Researcher: This site on TsaE, a tRNA threonylcarbamoyladenosine biosynthesis protein from Sulfurivirga caldicuralii, asks a binder to cover a nonpolar patch, accommodate the charges around it and hydrogen-bond to an exposed strand edge.

The target is: MRCEDEAATRALAERLAHCLVEHRAFEKGTVLALYGDLGTGKTFFARALIQALLPDARVKSPTYTLFERYDTSYGPVYHWDLYRLCEPEELEYVGLRDLLQPPCLHIVEWPEKGAGVLPDADITVSGQVCGEQCRLFTVQIGMELV

The starting 69-residue minibinder is: GLEIRFGPAKVKNKELKKEYEKLAEKAEKEQKSMSKKEKEELLKEVENYIAKVVKAKEPNAGVMEIAIN

A model of the two together, with the target as the first chain:
């Protein structure tokens, strides 16, 4: 039986993806960074975003491949997992500069591993569990950093 | 339930700033009396705002906490 908080989390991600498309965010290139150290479902959130635009997509974290590309009618979506990134400069070797050319959406897990090369996120989503059936999402818009 | 809270922002675009302030005021003043359906509608308005400021590349367009329980 699916937990009610998972369904609500999926709905949030699905609506966000549809809103991004409706307002043509892909046309300027969008970087969405995902943070969370407590098993909050970063990959679950990324999957929900992608499946909103490609319902039949099989989405798993690309931990060993660095990224996976999904071709949608709105443009490519790139799902990144930088956990195993040794040096940020590796992103240049996989052609990040070319992949950042609009239209595009980049969904990035472990974005801090790419610091210095990965562009600043347009939107940051942090997830954490705040109780047995409680999830807290903090959404930060723009590059205002600590 | 669903609860939405708004943090600080320095939105440069006048229309988007007005929209952020309106959403923040609505959440702060009216949210406790909203039905579940009304809260879901508020969240949709927030998500639309997010998409607009993301497309506009606004550098400091808000911090929003969305609690789902």
């Amino acid at each position: 039986m699916r937990c009610e908080d998972e369904a609500a989390t999926r709905a949030l991600a699905e609506r966000l993806a549809h809103c991004l498309v409706e307002h043509r965010a892909f046309e300027k290139g969008t970087v969405l960074a995902l943070y969370g150290d407590l098993g909050t479902g970063k990959t679950f959130f990324a999957r929900a975003l992608i499946q909103a635009l490609l319902p039949d997509a099989r989405v798993k974290s690309p931990t060993y491949t660095l990224f996976e590309r999904y071709d949608t009618s709105y443009g490519p979506v790139y799902h990144w997992d930088l956990y195993r990134l040794c040096e940020p400069e590796e992103l240049e070797y996989v052609g990040l500069r070319d992949l950042l050319q609009p239209p595009c959406l980049h969904i990035v897990e472990w974005p801090e591993k790419g610091a210095g090369v990965l562009p600043d996120a347009d939107i940051t989503v942090s997830g954490q569990v705040c109780g047995e059936q409680c999830r807290l999402f903090t959404v930060q818009i723009g590059m205002e950093l600590v | 339930g669903l609860e939405i809270r708004f943090g600080p922002a320095k939105v440069k675009n006048k229309e988007l700033k007005k929209e952020y302030e309106k959403l923040a005021e609505k959440a702060e003043k009216e949210q406790k009396s909203m039905s579940k359906k009304e809260k879901e509608e508020l969240l949709k308005e927030v998500e639309n705002y997010i998409a607009k400021v993301v497309k506009a590349k606004e550098p400091n367009a808000g911090v929003m906490e969305i609690a789902i329980n």

Modeller: The binder lays its second helix across the patch and pairs its second strand with that edge. All structures and rankings here are computed predictions, not measurements. Each mutant is compared with the parent, the best design so far.

Researcher: What comes of p.Lys44Glu in the helix with p.Asn60Phe in the strand?

Modeller: Lys44 has no steady partner, and Asn60 only grazes target Ile141, Gly142 and Glu144. The mutant ranks better and becomes the parent. Phe60 rests against target Ile141, though binder Ala61 loses its hold there, and Glu44 brushes target Arg15. Nonpolar burial or charge attraction could explain the gain.

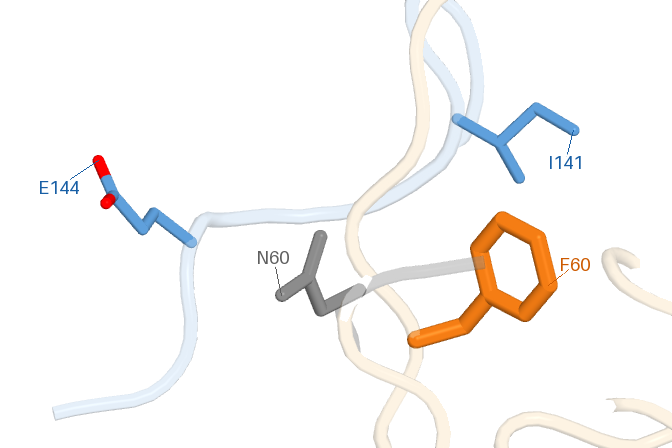
p.Asn60Phe beside target Ile141 and Glu144, with the old side chain gray, the new one orange and target residues blue. These views use one predicted model apiece and draw its polar contacts as dashes; the text goes by what most predictions agree on, which may be fewer bonds.

Researcher: And p.Glu47Gly with p.Ile66Val?

Modeller: Helical Glu47 forms a salt bridge with target Arg15, while Ile66 pairs backbones with target Phe137. This ranks far worse, with no reliable placement of the binder. Glycine may loosen the helix, but the two effects cannot be separated.

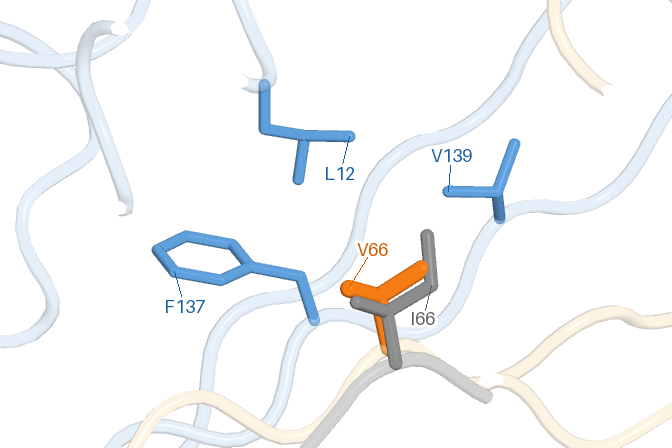
p.Ile66Val near target Leu12, Phe137 and Val139.

Researcher: What about p.Ala67Met in the strand?

Modeller: Ala67 scarcely reaches target Arg135 and Leu136. By the model, the mutant is more likely to bind, so Met67 is kept. Its longer side chain reaches target Cys134, probably adding useful packing, and binder Phe60 gains a backbone hydrogen bond to target Met143.

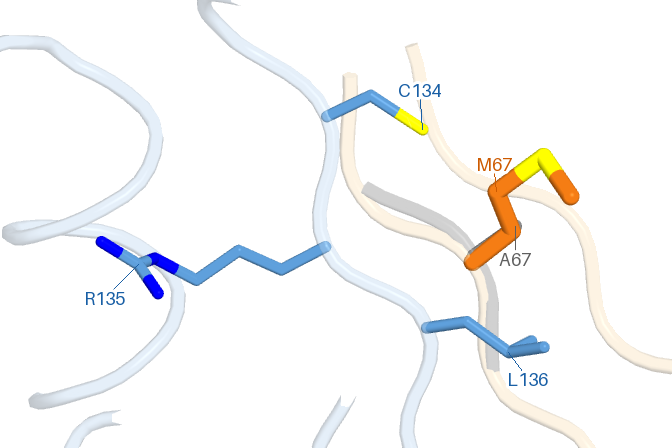
p.Ala67Met beside target Cys134, Arg135 and Leu136.

Researcher: How does p.Val54Tyr with p.Phe60His fare?

Modeller: Val54, on the helix, nestles among target Leu20, Thr30, Asp122 and Ile123; Phe60 has its contacts with target Ile141 and Met143. The pair ranks far worse and yields no trustworthy complex. Tyrosine may crowd the pocket, histidine may be too polar, or both.

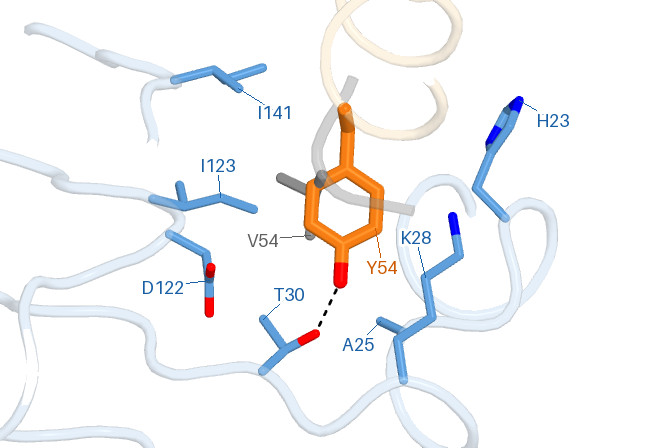
p.Val54Tyr among target Thr30, Asp122 and Ile123.

Researcher: And p.Glu47Arg with p.Val63Asn?

Modeller: Glu47 touches target Leu12 as well as Arg15, and Val63 in the strand meets target Gln140. Binding is far less likely, by the model, and the arrangement is uncertain. Repulsion between the arginines is plausible, although asparagine is also a poorer strand former than valine.

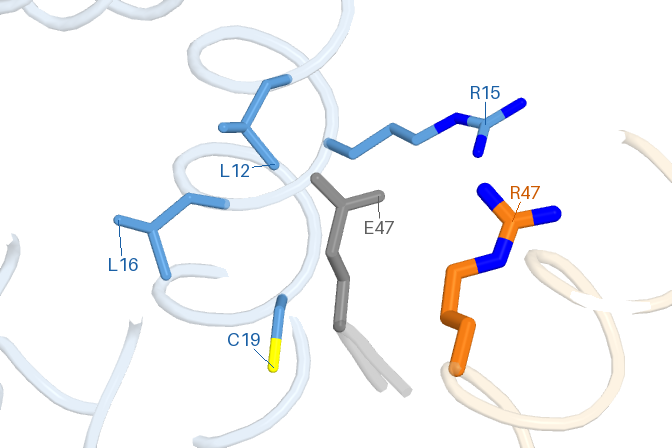
p.Glu47Arg facing target Leu12, Arg15 and Cys19.

Researcher: What happens with p.Leu43Ala and p.Glu47Gln?

Modeller: Both original residues, a helical turn apart, lie against target Leu12 and Arg15. The mutant ranks far worse. Ala43 only skims Arg15, while Gln47 hydrogen-bonds to Arg15 and the Leu12 backbone and touches target Leu16. Those bonds apparently cannot offset the lost leucine packing, the lost salt bridge, or both.

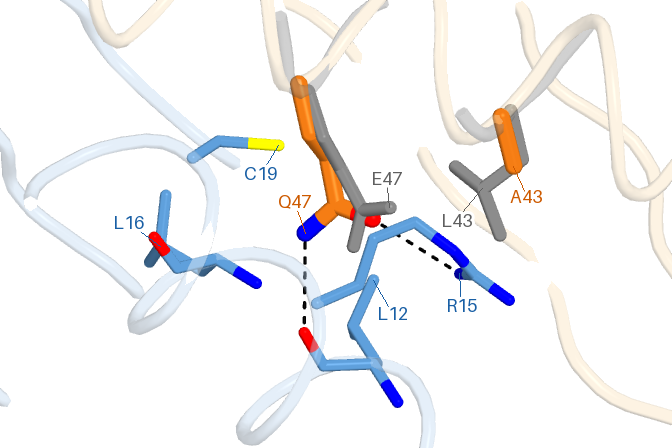
p.Leu43Ala and p.Glu47Gln near target Leu12, Arg15 and Leu16.

Researcher: And p.Leu43Trp alone?

Modeller: This changes the same leucine over target Leu12 and Arg15. The model makes binding far less likely and offers no dependable pose. The large indole ring probably does not fit between the helices.

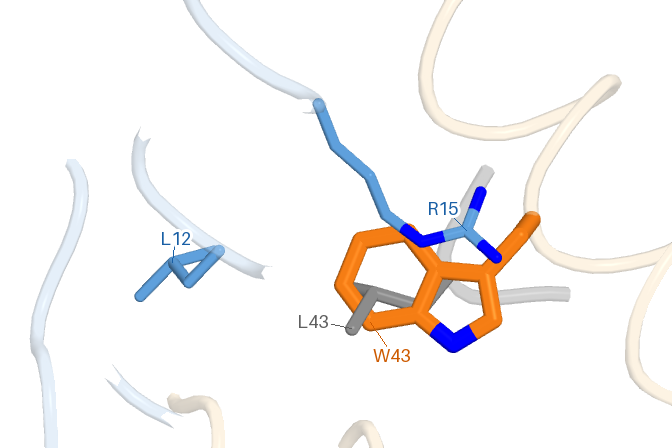
p.Leu43Trp beside target Leu12 and Arg15.

Researcher: What does p.Lys57Arg do in the loop after the helix?

Modeller: Lys57 touches target Lys28, hydrogen-bonds to the target's Gly29 backbone and forms a salt bridge with its Asp122. Arginine ranks worse. It keeps all that and adds a bond to the Lys28 backbone, but binder Val54 loses target Leu20 and binder Lys55 loses target Ala25. Accommodating the broader charged group may displace the helix end.

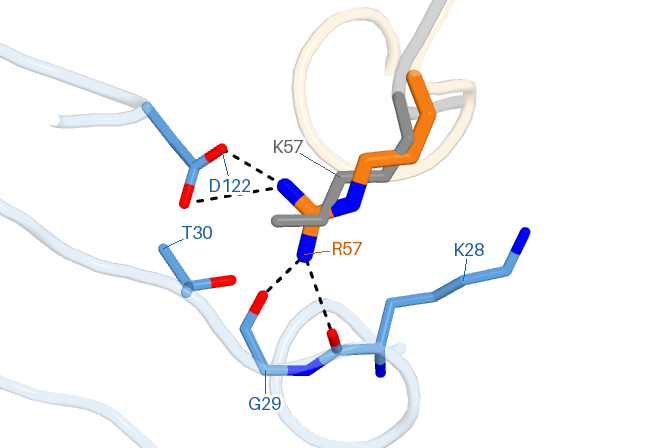
p.Lys57Arg near target Lys28, Gly29 and Asp122.

Researcher: How about p.Met67His?

Modeller: Met67 lies against target Cys134. With histidine, the design ranks worse. The ring contacts target Leu136 instead, suggesting that it cannot reproduce the flexible chain's useful reach.

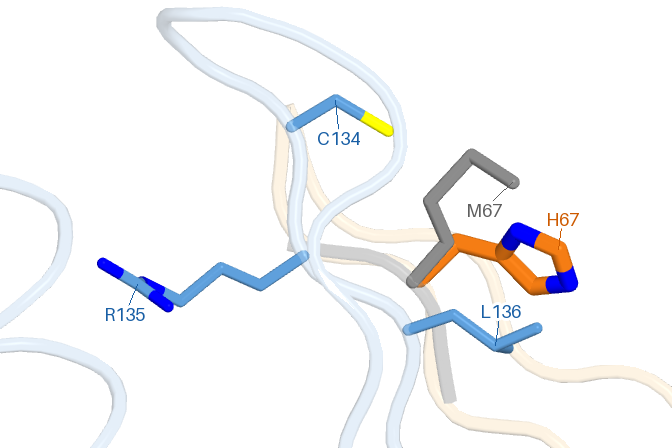
p.Met67His beside target Cys134, Arg135 and Leu136.

Researcher: And p.Glu47Lys with p.Phe60Ser?

Modeller: Glu47 pairs with target Arg15, and Phe60 covers target Ile141. This mutant is far less likely to bind, by the model, and has no clear placement. Lysine could repel Arg15 and serine could leave Ile141 exposed; either might suffice.

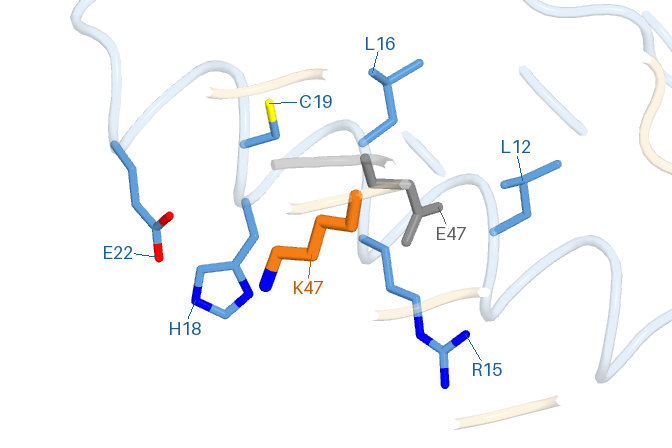
p.Glu47Lys near target Leu12, Arg15 and Glu22.

Researcher: What about p.Glu47Arg with p.Ala56Trp?

Modeller: Glu47 sits over target Leu12 and Arg15, while Ala56, at the helix end, just grazes target Lys28. The combination ranks far worse, leaving no credible contacts to inspect. Positive charge at 47 is again a suspect, but again it has company.

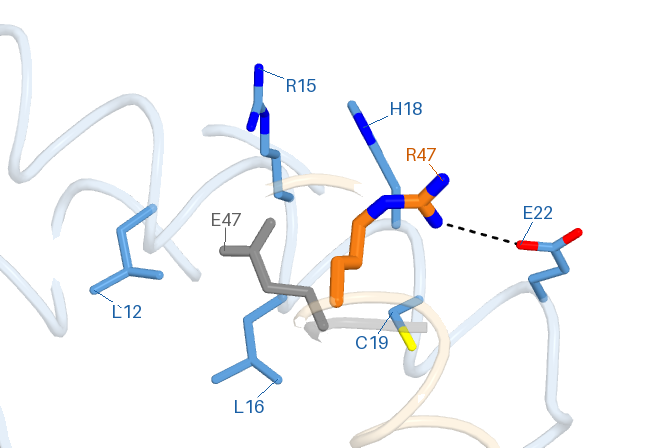
p.Glu47Arg among target Arg15, Cys19 and Glu22.

Researcher: How does p.Lys55Asp turn out?

Modeller: From the helix, Lys55 stretches along target Arg24, Ala25 and Lys28 and forms a salt bridge with target Glu27. The charge reversal ranks worse. Asp55 bridges to Lys28 instead and touches target His23, while binder Val54 loses target Leu20 and Thr30. The new charge pair seems not to repay the lost packing.

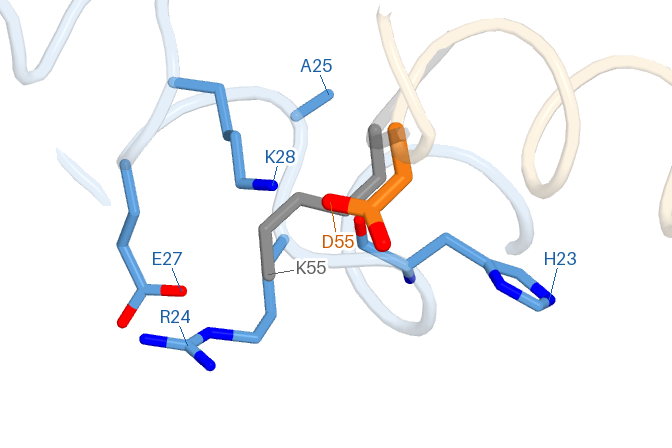
p.Lys55Asp near target His23, Glu27 and Lys28.

Researcher: And p.Asn48Lys, midway along the helix?

Modeller: Asn48 hydrogen-bonds to target His23. Lysine makes binding far less likely, by the model. It trades that bond for contact with target Cys19, and binder Lys55 shifts toward His23, losing target Ala25, Glu27 and Lys28. The original bond may help position this whole stretch of helix.

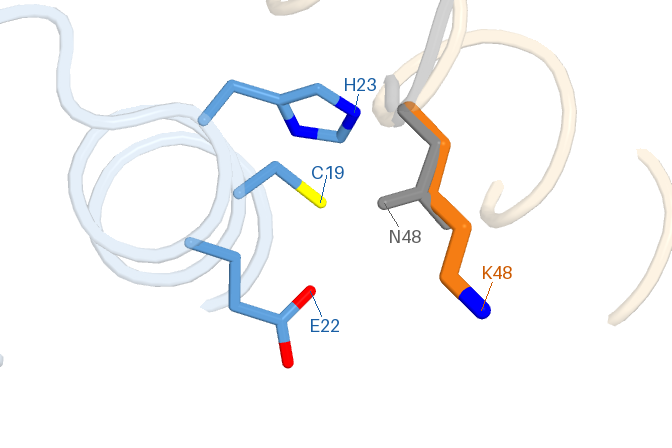
p.Asn48Lys beside target Cys19, Glu22 and His23.

Researcher: What does p.Phe60Thr do by itself?

Modeller: Phe60 covers target Ile141 and shares a backbone bond with target Met143. The mutant ranks far worse. Thr60 bonds to the backbone of target Gly142 but no longer covers Ile141, and binder Val63 loses target Gln140. Binder Tyr49 now meets Ile141, apparently without making up for the missing ring.

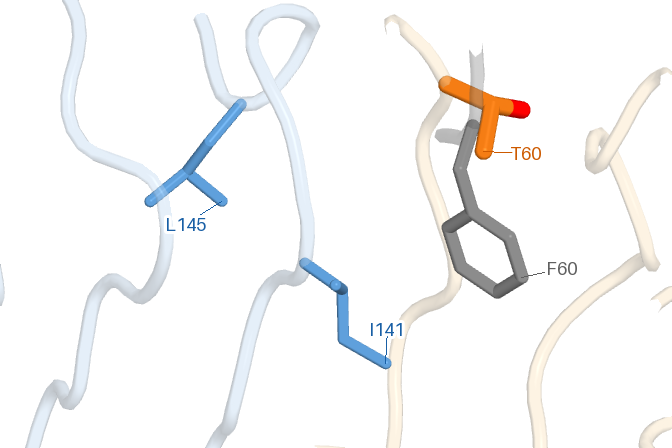
p.Phe60Thr near target Ile141 and Leu145.

Researcher: And p.Glu47Leu?

Modeller: Glu47 touches target Leu12 and holds the salt bridge to target Arg15. Leucine ranks better and joins the parent. It fits against Leu12, Arg15 and target Cys19, while binder Glu40 and Glu44 both gain salt bridges to Arg15. Binder Ile50 loses target Ile123, and Phe60 its bond to target Met143. The likely lesson is that position 47 faces a largely nonpolar surface, and its neighbours can satisfy the arginine's charge.

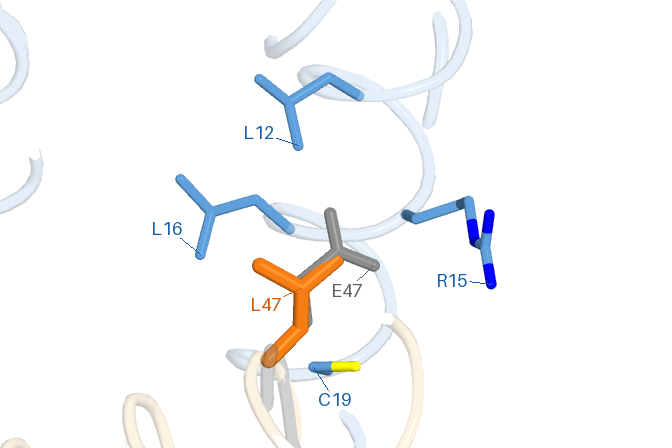
p.Glu47Leu facing target Leu12, Arg15 and Cys19.

Researcher: What about p.Phe60Met?

Modeller: Phe60 still rests on target Ile141. By the model, the methionine version is less likely to bind. It also touches Ile141; binder Val63 loses target Gln140, while Ile50 and Lys57 regain some packing. The contacts do not clearly explain the drop, though a rigid ring may cover this spot better.

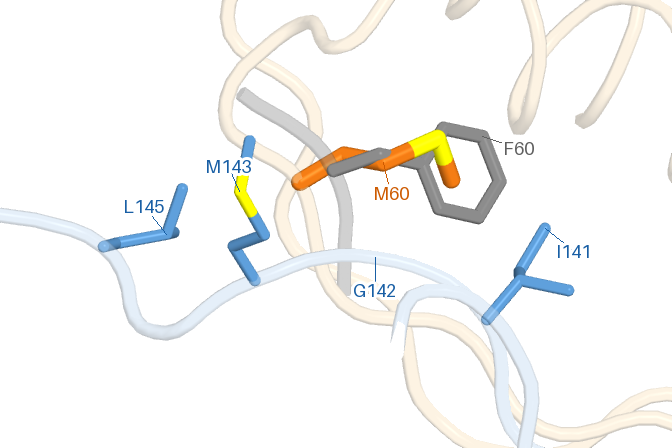
p.Phe60Met beside target Ile141, Gly142 and Met143.

Researcher: And p.Met67Glu?

Modeller: Met67 contacts target Cys134. The mutant ranks about the same, so the parent keeps methionine. Glu67 also reaches Cys134, which alanine and histidine do not, suggesting that reach matters more here than charge.

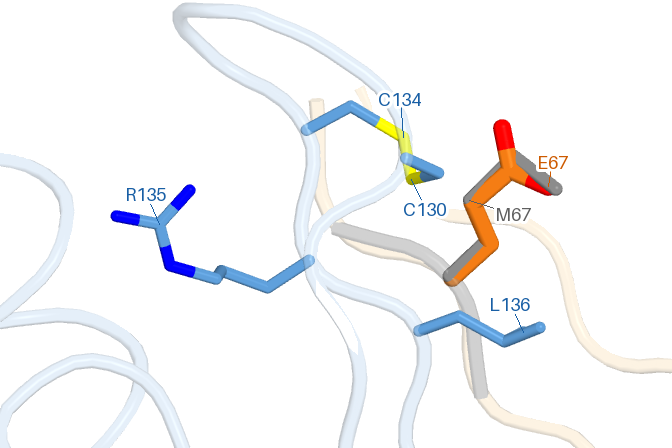
p.Met67Glu near target Cys130, Cys134 and Arg135.

Researcher: How does p.Ala51Ser with p.Val54Ile compare?

Modeller: On the helix, Ala51 tucks against target Cys19, Leu20 and His23, and Val54 against target Leu20, Thr30 and Ile123. Together the replacements rank worse. Ser51 adds hydrogen bonds to the Cys19 and Leu20 backbones, Ile54 exchanges Leu20 for target Asp122, and binder Leu43 loses target Leu12. Extra bulk at either position may unseat the helix.

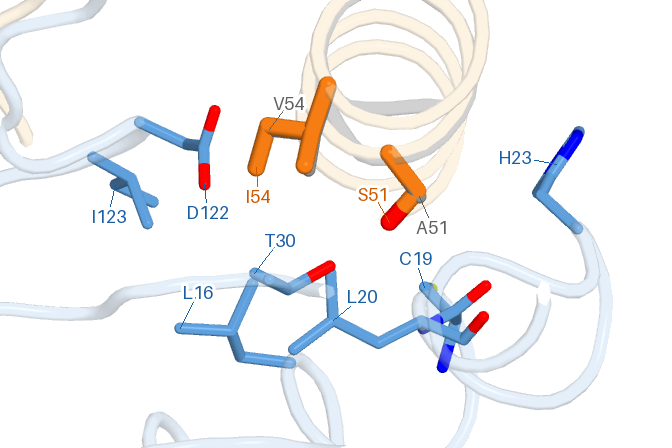
p.Ala51Ser and p.Val54Ile among target Cys19, Leu20, Thr30 and Ile123.

Researcher: What comes of p.Glu65Asp in the strand?

Modeller: Glu65 leans on target Leu136. The ranking is essentially unchanged, and Glu65 stays. Aspartate retains that contact and adds a hydrogen bond to target Thr138, perhaps worth little where water competes for both partners.

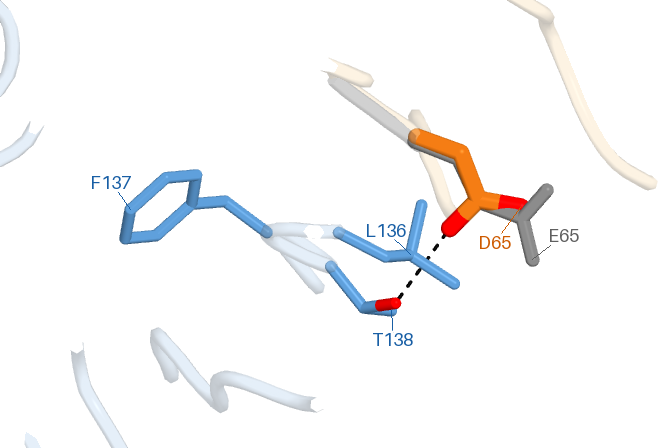
p.Glu65Asp beside target Leu136, Phe137 and Thr138.

Researcher: Which design is best overall?

Modeller: The one carrying p.Lys44Glu, p.Glu47Leu, p.Asn60Phe and p.Ala67Met. It ranks far better than the start, and its interface is predicted with confidence.

Its sequence is: GLEIRFGPAKVKNKELKKEYEKLAEKAEKEQKSMSKKEKEELLEEVLNYIAKVVKAKEPFAGVMEIMIN

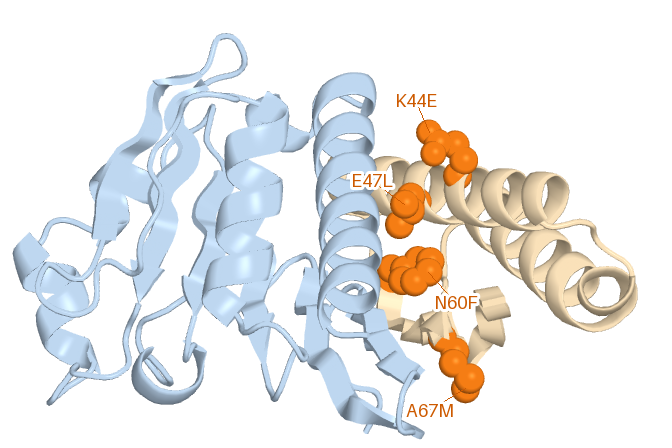
The final complex, with the target pale blue, the binder pale orange and side chains that differ from the start as orange spheres.

Researcher: So what does this target want from a binder?

Modeller: The predictions favor a closely fitted nonpolar helix face: leucines at 43 and 47 over target Leu12 and Arg15, and compact Ala51 and Val54 against target Leu20. Polar partners belong around that core. Binder Glu40 and Glu44 meet target Arg15, Asn48 bonds to target His23, and Lys55 and Lys57 pair with target Glu27 and Asp122.

Along the strand, they favor backbone pairing from binder positions 62, 64, 66 and 68, phenylalanine at 60 over target Ile141, and a long, flexible side chain at 67 that reaches target Cys134.

They disfavor tryptophan at 43, lysine at 48, aspartate at 55, arginine at 57, threonine or methionine at 60, and histidine at 67. Glycine or positive charge at 47 and added bulk at 51 or 54 also look risky, though that evidence comes only from paired replacements. Above all, they argue against gaining a hydrogen bond at the expense of the helix's packing.